Designing a minibinder against an Aphanomyces carboxypeptidase

The target was a carboxypeptidase from Aphanomyces, possibly just one domain of it.

Target sequence: MLRLRVVAAVGLTAFFAASSPPEDHQIHSLPGYNDSAPINFKQYAGRLALPLAGQELFYWLVESQHDPANDPIVLWLNGGPGCSSLGGFFTELGPFVVQSDLTVKHNKYAWNRHANMVFLEAPAGVGFSRPLLHAADYNDNTTAANTHEFLRVFFDTYSTYQGRPFYIAGESYAGRC

Starting binder sequence: RRRVRVSVFSDDDDDDGPLRFVFSDDDDDDDDILAIDLESTENLTIEVFESPDSTEVNFSVGGRSFFLIQFR

A model of the two together, with the target as the first chain:
């Protein structure tokens, strides 16, 4: 006698993962910070994997000191191939300025006073971004395509920035790191 | 049509002025505003290049040149 089994079909629900910041990328303190003013903005730094390019690019996100929920978002790119955007971050327009005694202080001319700022190390092999490629593999078309993939992955990861006014900024003809 | 206005705030508190880039639509009162803080506005120059897909603002201050691009 064959026993009839009723097998309940467990429906697989399509689940869109909620896009929230990676918790292991959040920076809660900055070693060497030596200023009376507290750090009043959230920071995130890490690598995002680019599945099409097969690369991992390092970024540093600093939220606006004004209104991070509604302020625009800006991608900062240091000029020149092989230049780290962390140079601009710590010496020019980021929230901190490195002092001669190697401590850091608040930058009152920081561009994240009024905007959310993303500093990207590109192309791969610059700073903390990986891997280092053969020299023949670097060109403007590939760099542009990989930056575009970074932005897709970034906005998927940080979905609250979708639909914000978005800007790309940099220093023209920087030439030198 | 999108217009771009740029203003420099006066130094009423010893901050050298931030630049406000105001991107306006003709049919909308909601402007996109980006404010950038600068140590100085000495020798400030500004150029705007409009295209169907983007607005590019090139500005120079203190012998340094910058670009700012908003995509449509």
């Amino acid at each position: 006698m064959l026993r009839l089994r009723v097998v309940a079909a467990v429906g697989l629900t399509a689940f869109f993962a909620a896009s929230s910041p990676p918790e292991d990328h959040q920076i809660h303190s900055l070693p060497g910070y030596n200023d009376s003013a507290p750090i009043n903005f959230k920071q995130y730094a890490g690598r995002l994997a680019l599945p099409l390019a097969g690369q991992e690019l390092f970024y540093w996100l600093v939220e606006s000191q004004h209104d991070p929920a509604n302020d625009p978002i800006v991608l900062w790119l240091n000029g020149g191939p092989g230049c780290s955007s962390l140079g601009g971050f710590f010496t020019e327009l980021g929230p901190f300025v490195v002092q001669s005694d190697l401590t850091v202080k608040h930058n009152k001319y920081a561009w994240n006073r009024h905007a959310n700022m993303v500093f990207l190390e590109a192309p791969a092999g610059v700073g903390f971004s990986r891997p280092l490629l053969h020299a023949a593999d670097y060109n403007d078309n590939t760099t542009a395509a990989n930056t575009h993939e970074f932005l897709r992955v970034f906005f998927d990861t940080y979905s609250t920035y979708q639909g914000r006014p978005f800007y790309i900024a940099g220093e023209s003809y920087a030439g030198r790191c | 049509r999108r217009r771009v206005r740029v203003s420099v705030f006066s130094d009423d508190d010893d901050d050298d002025g931030p630049l406000r880039f105001v991107f306006s639509d003709d049919d909308d009162d909601d402007d996109d505003i980006l404010a950038i803080d600068l140590e100085s506005t000495e020798n400030l120059t500004i150029e705007v290049f409009e295209s169907p897909d983007s607005t590019e603002v090139n500005f120079s201050v203190g012998g340094r040149s910058f670009f700012l691009i908003q995509f449509r």

All structures and binding effects described here were computed, and none was measured.

Step 1. The first mutation was E39P, in a binder loop where the glutamate packed against Y109 of the target. It was predicted to be neutral for binding, so the starting sequence remained the working design. Proline still rested on Y109, which suggested that this contact did not require a negative charge.

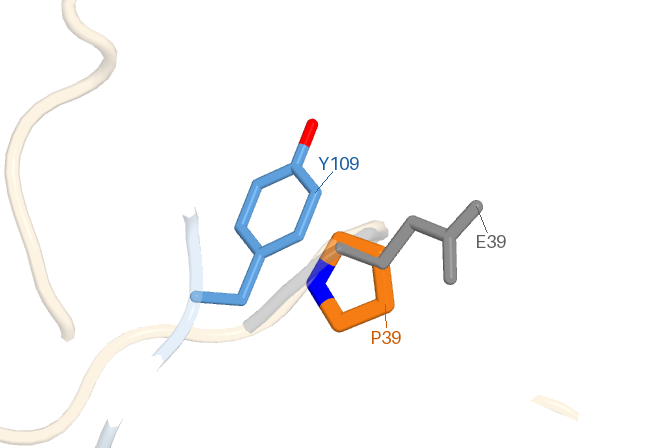
E39P beside target Y109, with the old side chain in gray, the new one in orange and the target in blue. Here and below, any dashes link polar atoms that lie close in one sampled model; the discussion ignores those that don't recur across predictions.

Step 2. L38F enlarged a leucine in the binder's third strand that only grazed target Y109. The variant was expected to bind much more weakly than the working design and was dropped. The new ring reached target W111, but binder F23 and D32 lost their packing on target Y167 and P165, and binder R20 came close to the like-charged target R113. These changes may have outweighed the added contact.

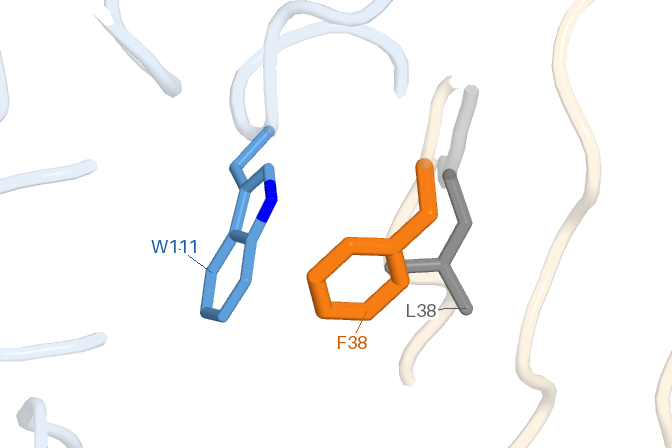
L38F with target W111.

Step 3. F67T altered the binder's sixth strand, where the phenylalanine lay across target I168, A169 and G170 and formed a backbone hydrogen bond with G170. The computed verdict was strongly destabilizing for binding, and the mutation was discarded. Threonine kept the hydrogen bond but lost the packing. Backbone pairing alone was apparently not enough here without a large side chain covering the target strand.

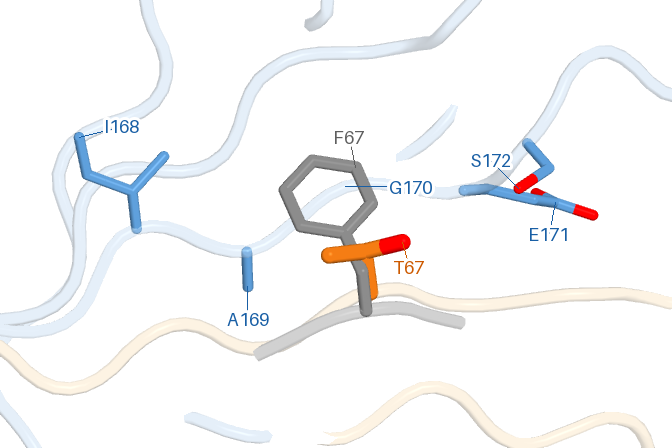
F67T with target residues I168 through S172.

Step 4. A35Y replaced a third-strand alanine that packed on target H114. The modelled interface was plausibly more stable afterward, and this variant became the working design. Tyrosine packed on the same histidine, while binder D37 gave up its hydrogen bond to it. An aromatic ring offers an imidazole much more surface than a methyl group does, which probably more than paid for that bond.

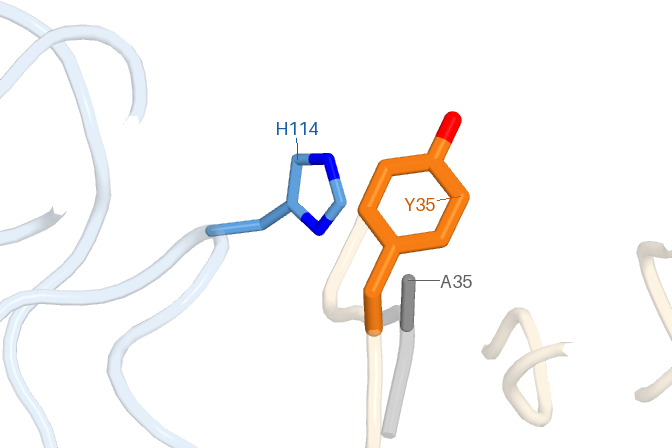
A35Y with target H114.

Step 5. E39A shortened the loop glutamate that rested on target Y109. It yielded a binder predicted to grip the target far less firmly than the working design, and it was not kept. Alanine still touched Y109, and binder F59 replaced F66 against target W111. Since proline had been tolerated, lost charge was an unconvincing explanation, and the contacts left the size of the drop unclear.

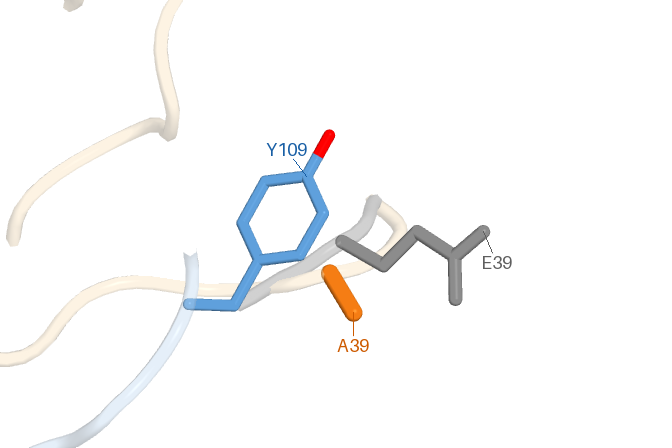
E39A with target Y109.

Step 6. E39T put a short, branched, polar residue in place of the same glutamate on target Y109. The binder was predicted to hold on much more loosely, so E39 stayed. Threonine made no lasting contact with the target, and the pose shifted. Binder F23, D32 and F66 came away from target Y167, P165 and W111, respectively, so the cost seemed to be spread across the interface.

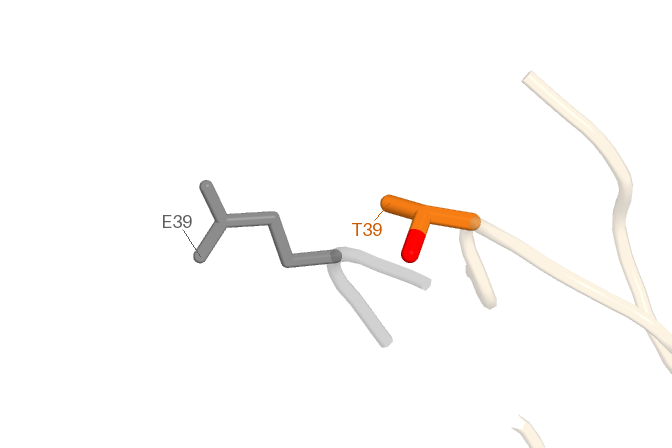
E39T, with the old binder laid onto the new pose and no target residue near enough to draw.

Step 7. I69L changed a sixth-strand residue whose backbone was hydrogen-bonded to target I168. The mutation was computed to be neutral for binding and was not adopted. Leucine made the same bond, as one would expect of a main-chain interaction when one aliphatic side chain replaces another.

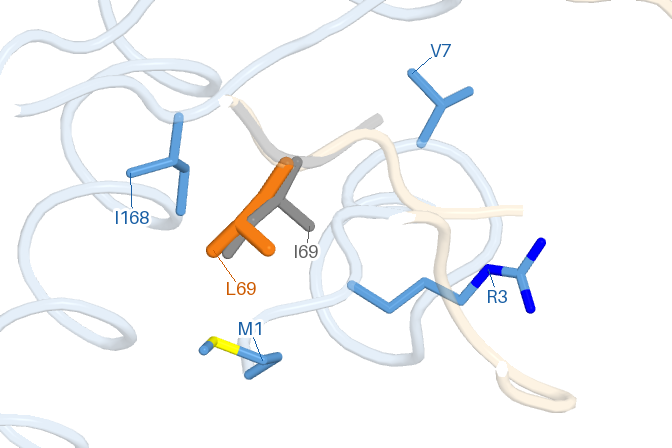
I69L with target M1, R3, V7 and I168.

Step 8. Y35M exchanged the tyrosine on target H114 for methionine. This variant was predicted to show far weaker binding than the working design, which kept its tyrosine. Methionine still packed on H114, so simply reaching the histidine was not sufficient. Taken with the original alanine, the result suggested that a flat, rigid ring suited this site better than an aliphatic side chain.

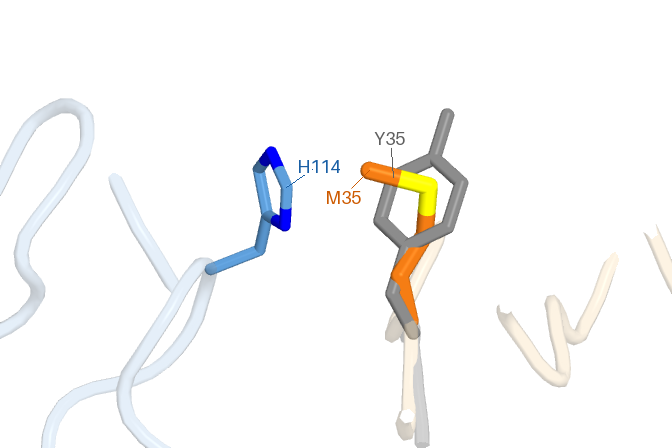
Y35M with target H114.

Step 9. F71T acted near the binder's C-terminus, where the phenylalanine packed on target F166 and I168 and shared a backbone hydrogen bond with F166. The predicted effect on binding was neutral, and the working design was unchanged. Threonine only brushed F166. That these contacts could go at so little cost implied that the ring at 71 contributed much less than the one at 67.

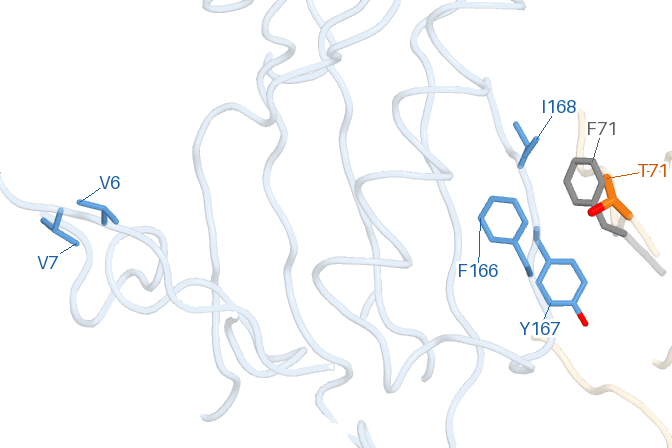
F71T with target V6, V7, F166, Y167 and I168.

Step 10. R64L replaced the sixth-strand arginine that formed salt bridges with target E92 and E171. The modelled interface was plausibly much less stable, and the mutation was rejected. Leucine made only glancing contact with those glutamates and target A174, and binder F66 lost its packing on target W111. The likely cause was that a hydrocarbon side chain could not balance this acidic patch.

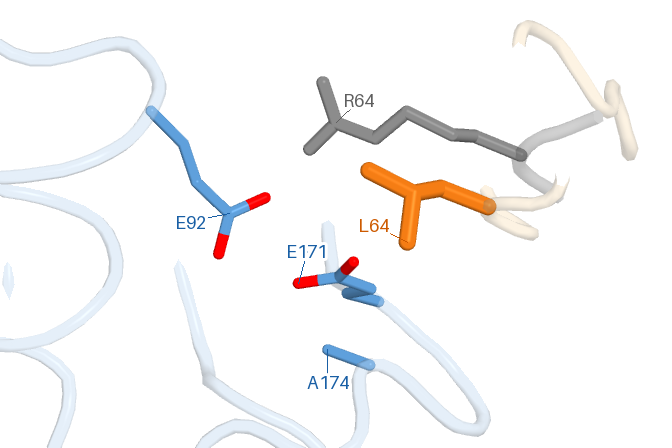
R64L with target E92, E171 and A174.

Step 11. D16E/I36N combined a change to a binder loop aspartate that had no consistent target contact with one to a third-strand isoleucine that packed on target W111. The pair yielded a binder expected to grip far less firmly, and neither mutation was retained. No reliable pose emerged, so the new contacts could not be read. A polar amide against the tryptophan was a reasonable suspect, but the two mutations were never separated.

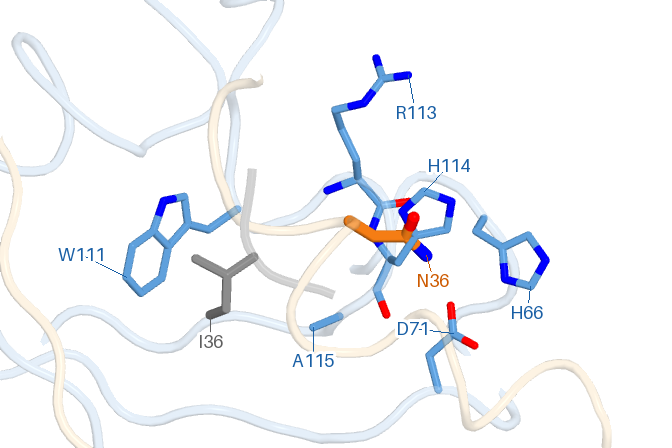
I36N, with the variant laid onto the earlier design's pose, near target H66, D71, W111, R113, H114 and A115.

Step 12. P18Y replaced a proline in the binder's second strand that had no steady contact with the target. Afterward the binder was predicted to hold on more tightly, and the variant became the working design. Tyrosine made no steady contact either, while binder F59 gained packing on target W111 and binder F71 lost it on target F166. The contacts did not explain the gain, although removing a proline might have helped the strand settle.

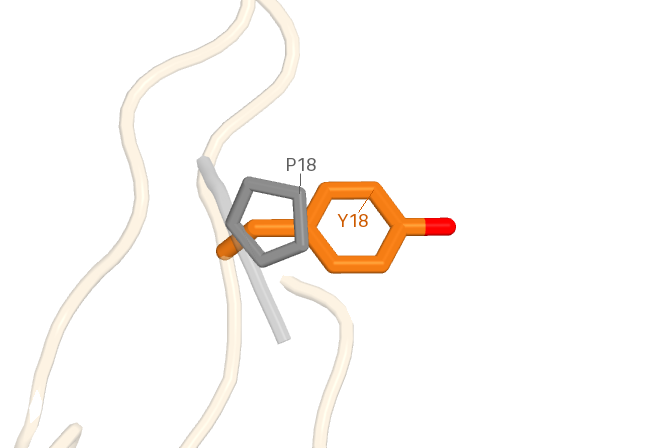
P18Y, with no target residue close enough to be shown.

Step 13. In D37S/F67W, the binder's aspartate had packed on target Y109 and R113, with a salt bridge to R113 and a backbone hydrogen bond to W111. The phenylalanine had covered target I168 through G170. Together the mutations were predicted to be neutral for binding and were not carried forward. Serine lost R113 but kept Y109 and W111 and hydrogen-bonded to the backbone of target A110, while tryptophan preserved the contacts at 67. Either both were tolerated or their effects cancelled.

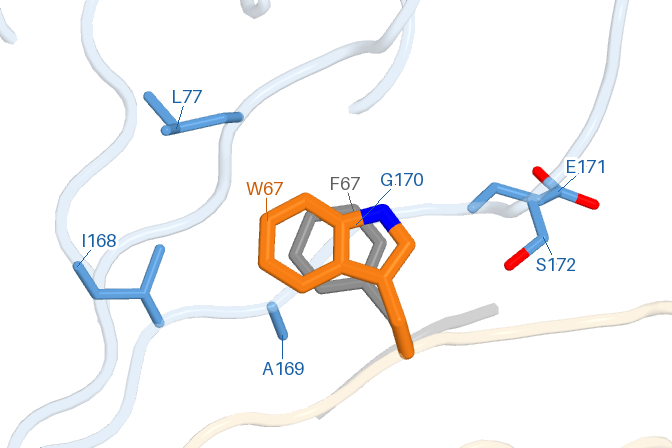
F67W with target L77 and I168 through S172.

Step 14. F67W/I69T changed the ring lying over target I168 through G170 and the isoleucine backbone-bonded to I168. The variant was expected to bind on par with the working design and was set aside. Tryptophan extended the packing to target E171, and the backbone hydrogen bonds at both positions survived. As with I69L, position 69 appeared to contribute mainly through its main chain.

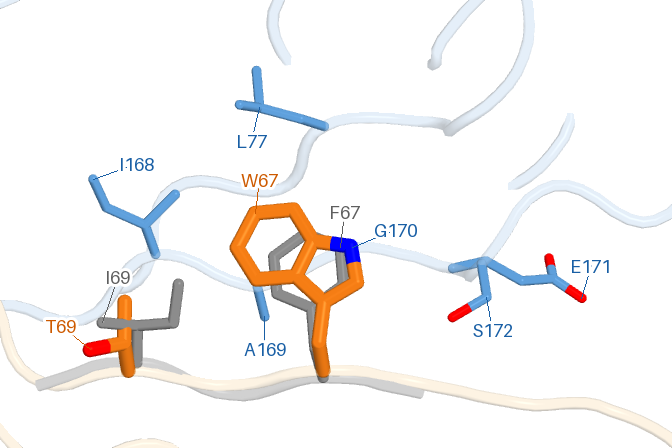
F67W/I69T with target L77 and I168 through S172.

Step 15. D37P/D53E replaced the aspartate that engaged target Y109, W111 and R113, along with a binder loop aspartate that made no regular contact. The computed verdict was neutral for binding, and neither mutation was kept. Proline lost the salt bridge and hydrogen bond but packed on target Y109, A110, W111 and R113, while binder E53 remained free of the target. Packing may have substituted for the polar interactions.

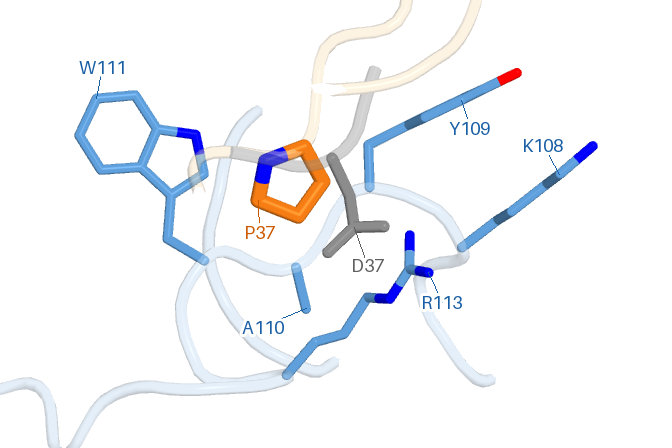
D37P with target K108, Y109, A110, W111 and R113.

Step 16. L38F/F71V changed the leucine that grazed target Y109 and the phenylalanine that by now packed only on target I168. The predicted interface was plausibly more stable, and both mutations entered the working design. Binder F38 packed on target W111, while V71 packed on target F166 and I168 and regained the backbone hydrogen bond to F166. Valine favors strands and may have helped this pairing. However, L38F alone had fared very poorly in the starting sequence and F71V was never tested alone, so neither could be credited separately.

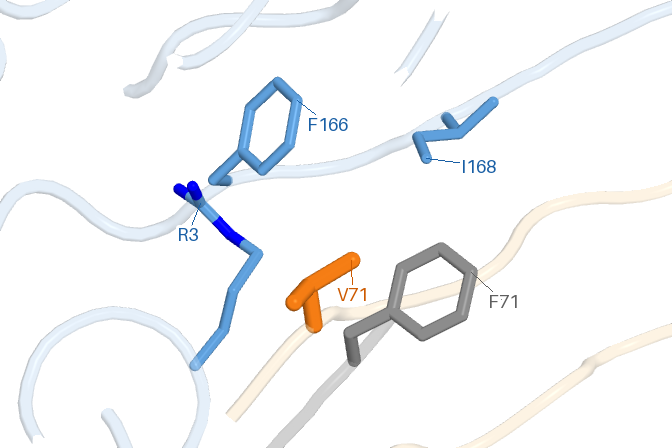
F71V with target R3, F166 and I168.

Step 17. L68Y enlarged a sixth-strand leucine that packed on target Y167. It yielded a binder modelled to grip the target much less firmly, and it was abandoned. Tyrosine touched both Y167 and target A169, but binder F38 left target W111 and binder D16 lost a salt bridge to target K108. The bulkier side chain may have disturbed the fit elsewhere.

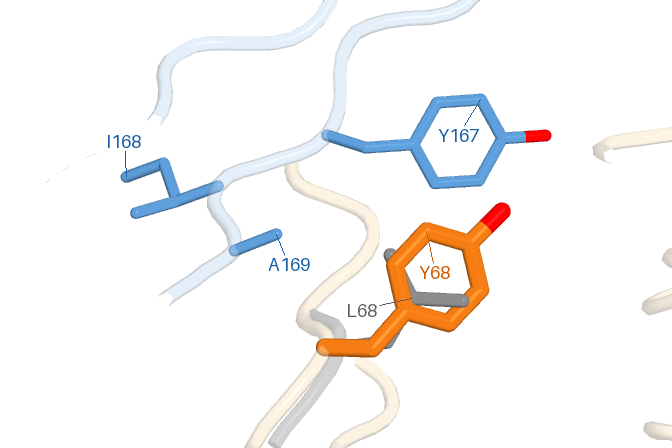
L68Y with target Y167, I168 and A169.

Step 18. E39A/F67W changed the glutamate on target Y109 and the phenylalanine over target I168 through G170. The binder was predicted to hold on about as tightly as the working design, which was retained. Alanine kept Y109, and tryptophan kept the contacts at 67 while also reaching target R3. Binder E56 and I69 engaged R3 as well. These additions may have offset the large penalty seen earlier for E39A, or the intervening mutations may have removed it.

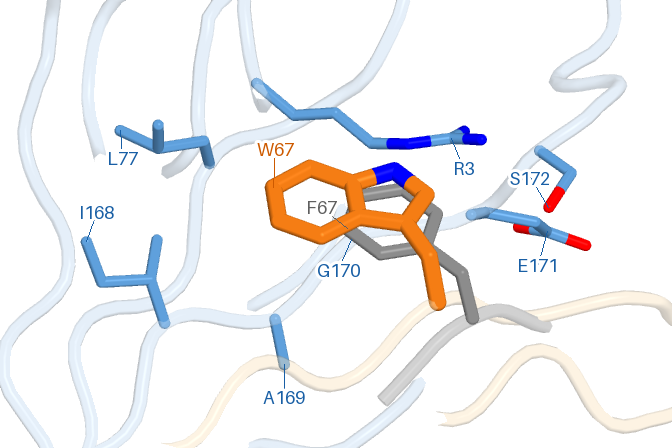
F67W with target R3, L77 and I168 through S172.

The best design overall was the one from step 16, carrying P18Y/A35Y/L38F/F71V. It had a confidently modelled interface and was predicted to bind far better than the starting binder.

Final binder sequence: RRRVRVSVFSDDDDDDGYLRFVFSDDDDDDDDILYIDFESTENLTIEVFESPDSTEVNFSVGGRSFFLIQVR

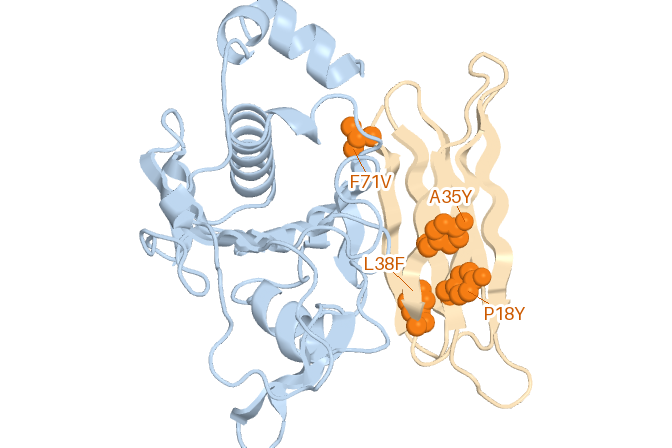
The whole final complex, with the target in pale blue, the binder in pale orange and the side chains that differ from the start as orange spheres.

For this target, the predictions favored a binder strand that paired through its backbone with target F166, I168, G170 and S172, using binder positions 71, 69, 67 and 65. Along it they favored arginine at 64 for target E92 and E171, a large aromatic at 67, and leucine over tyrosine at 68 against target Y167. Positions 69 and 71 were more permissive. Binder F66, which was never varied, packed on target W76, W111 and E171.

Along the target loop from K108 to H114, the predictions favored tyrosine at binder position 35 against H114 and, less certainly, a hydrophobic residue at 36 against W111. Phenylalanine at 38 was favored only in a later design, together with V71. Binder D16 reached target K108 and D37 reached R113, although the latter salt bridge seemed replaceable. Glutamate was the safest choice at 39 beside target Y109, and tyrosine was preferred to proline at 18 despite making no steady contact.

The predictions argued against leucine at binder position 64, threonine at 67 or 39, tyrosine at 68, methionine at 35 and the D16E/I36N pair. They also called for caution with L38F or E39A alone, since each fared very differently depending on the rest of the sequence.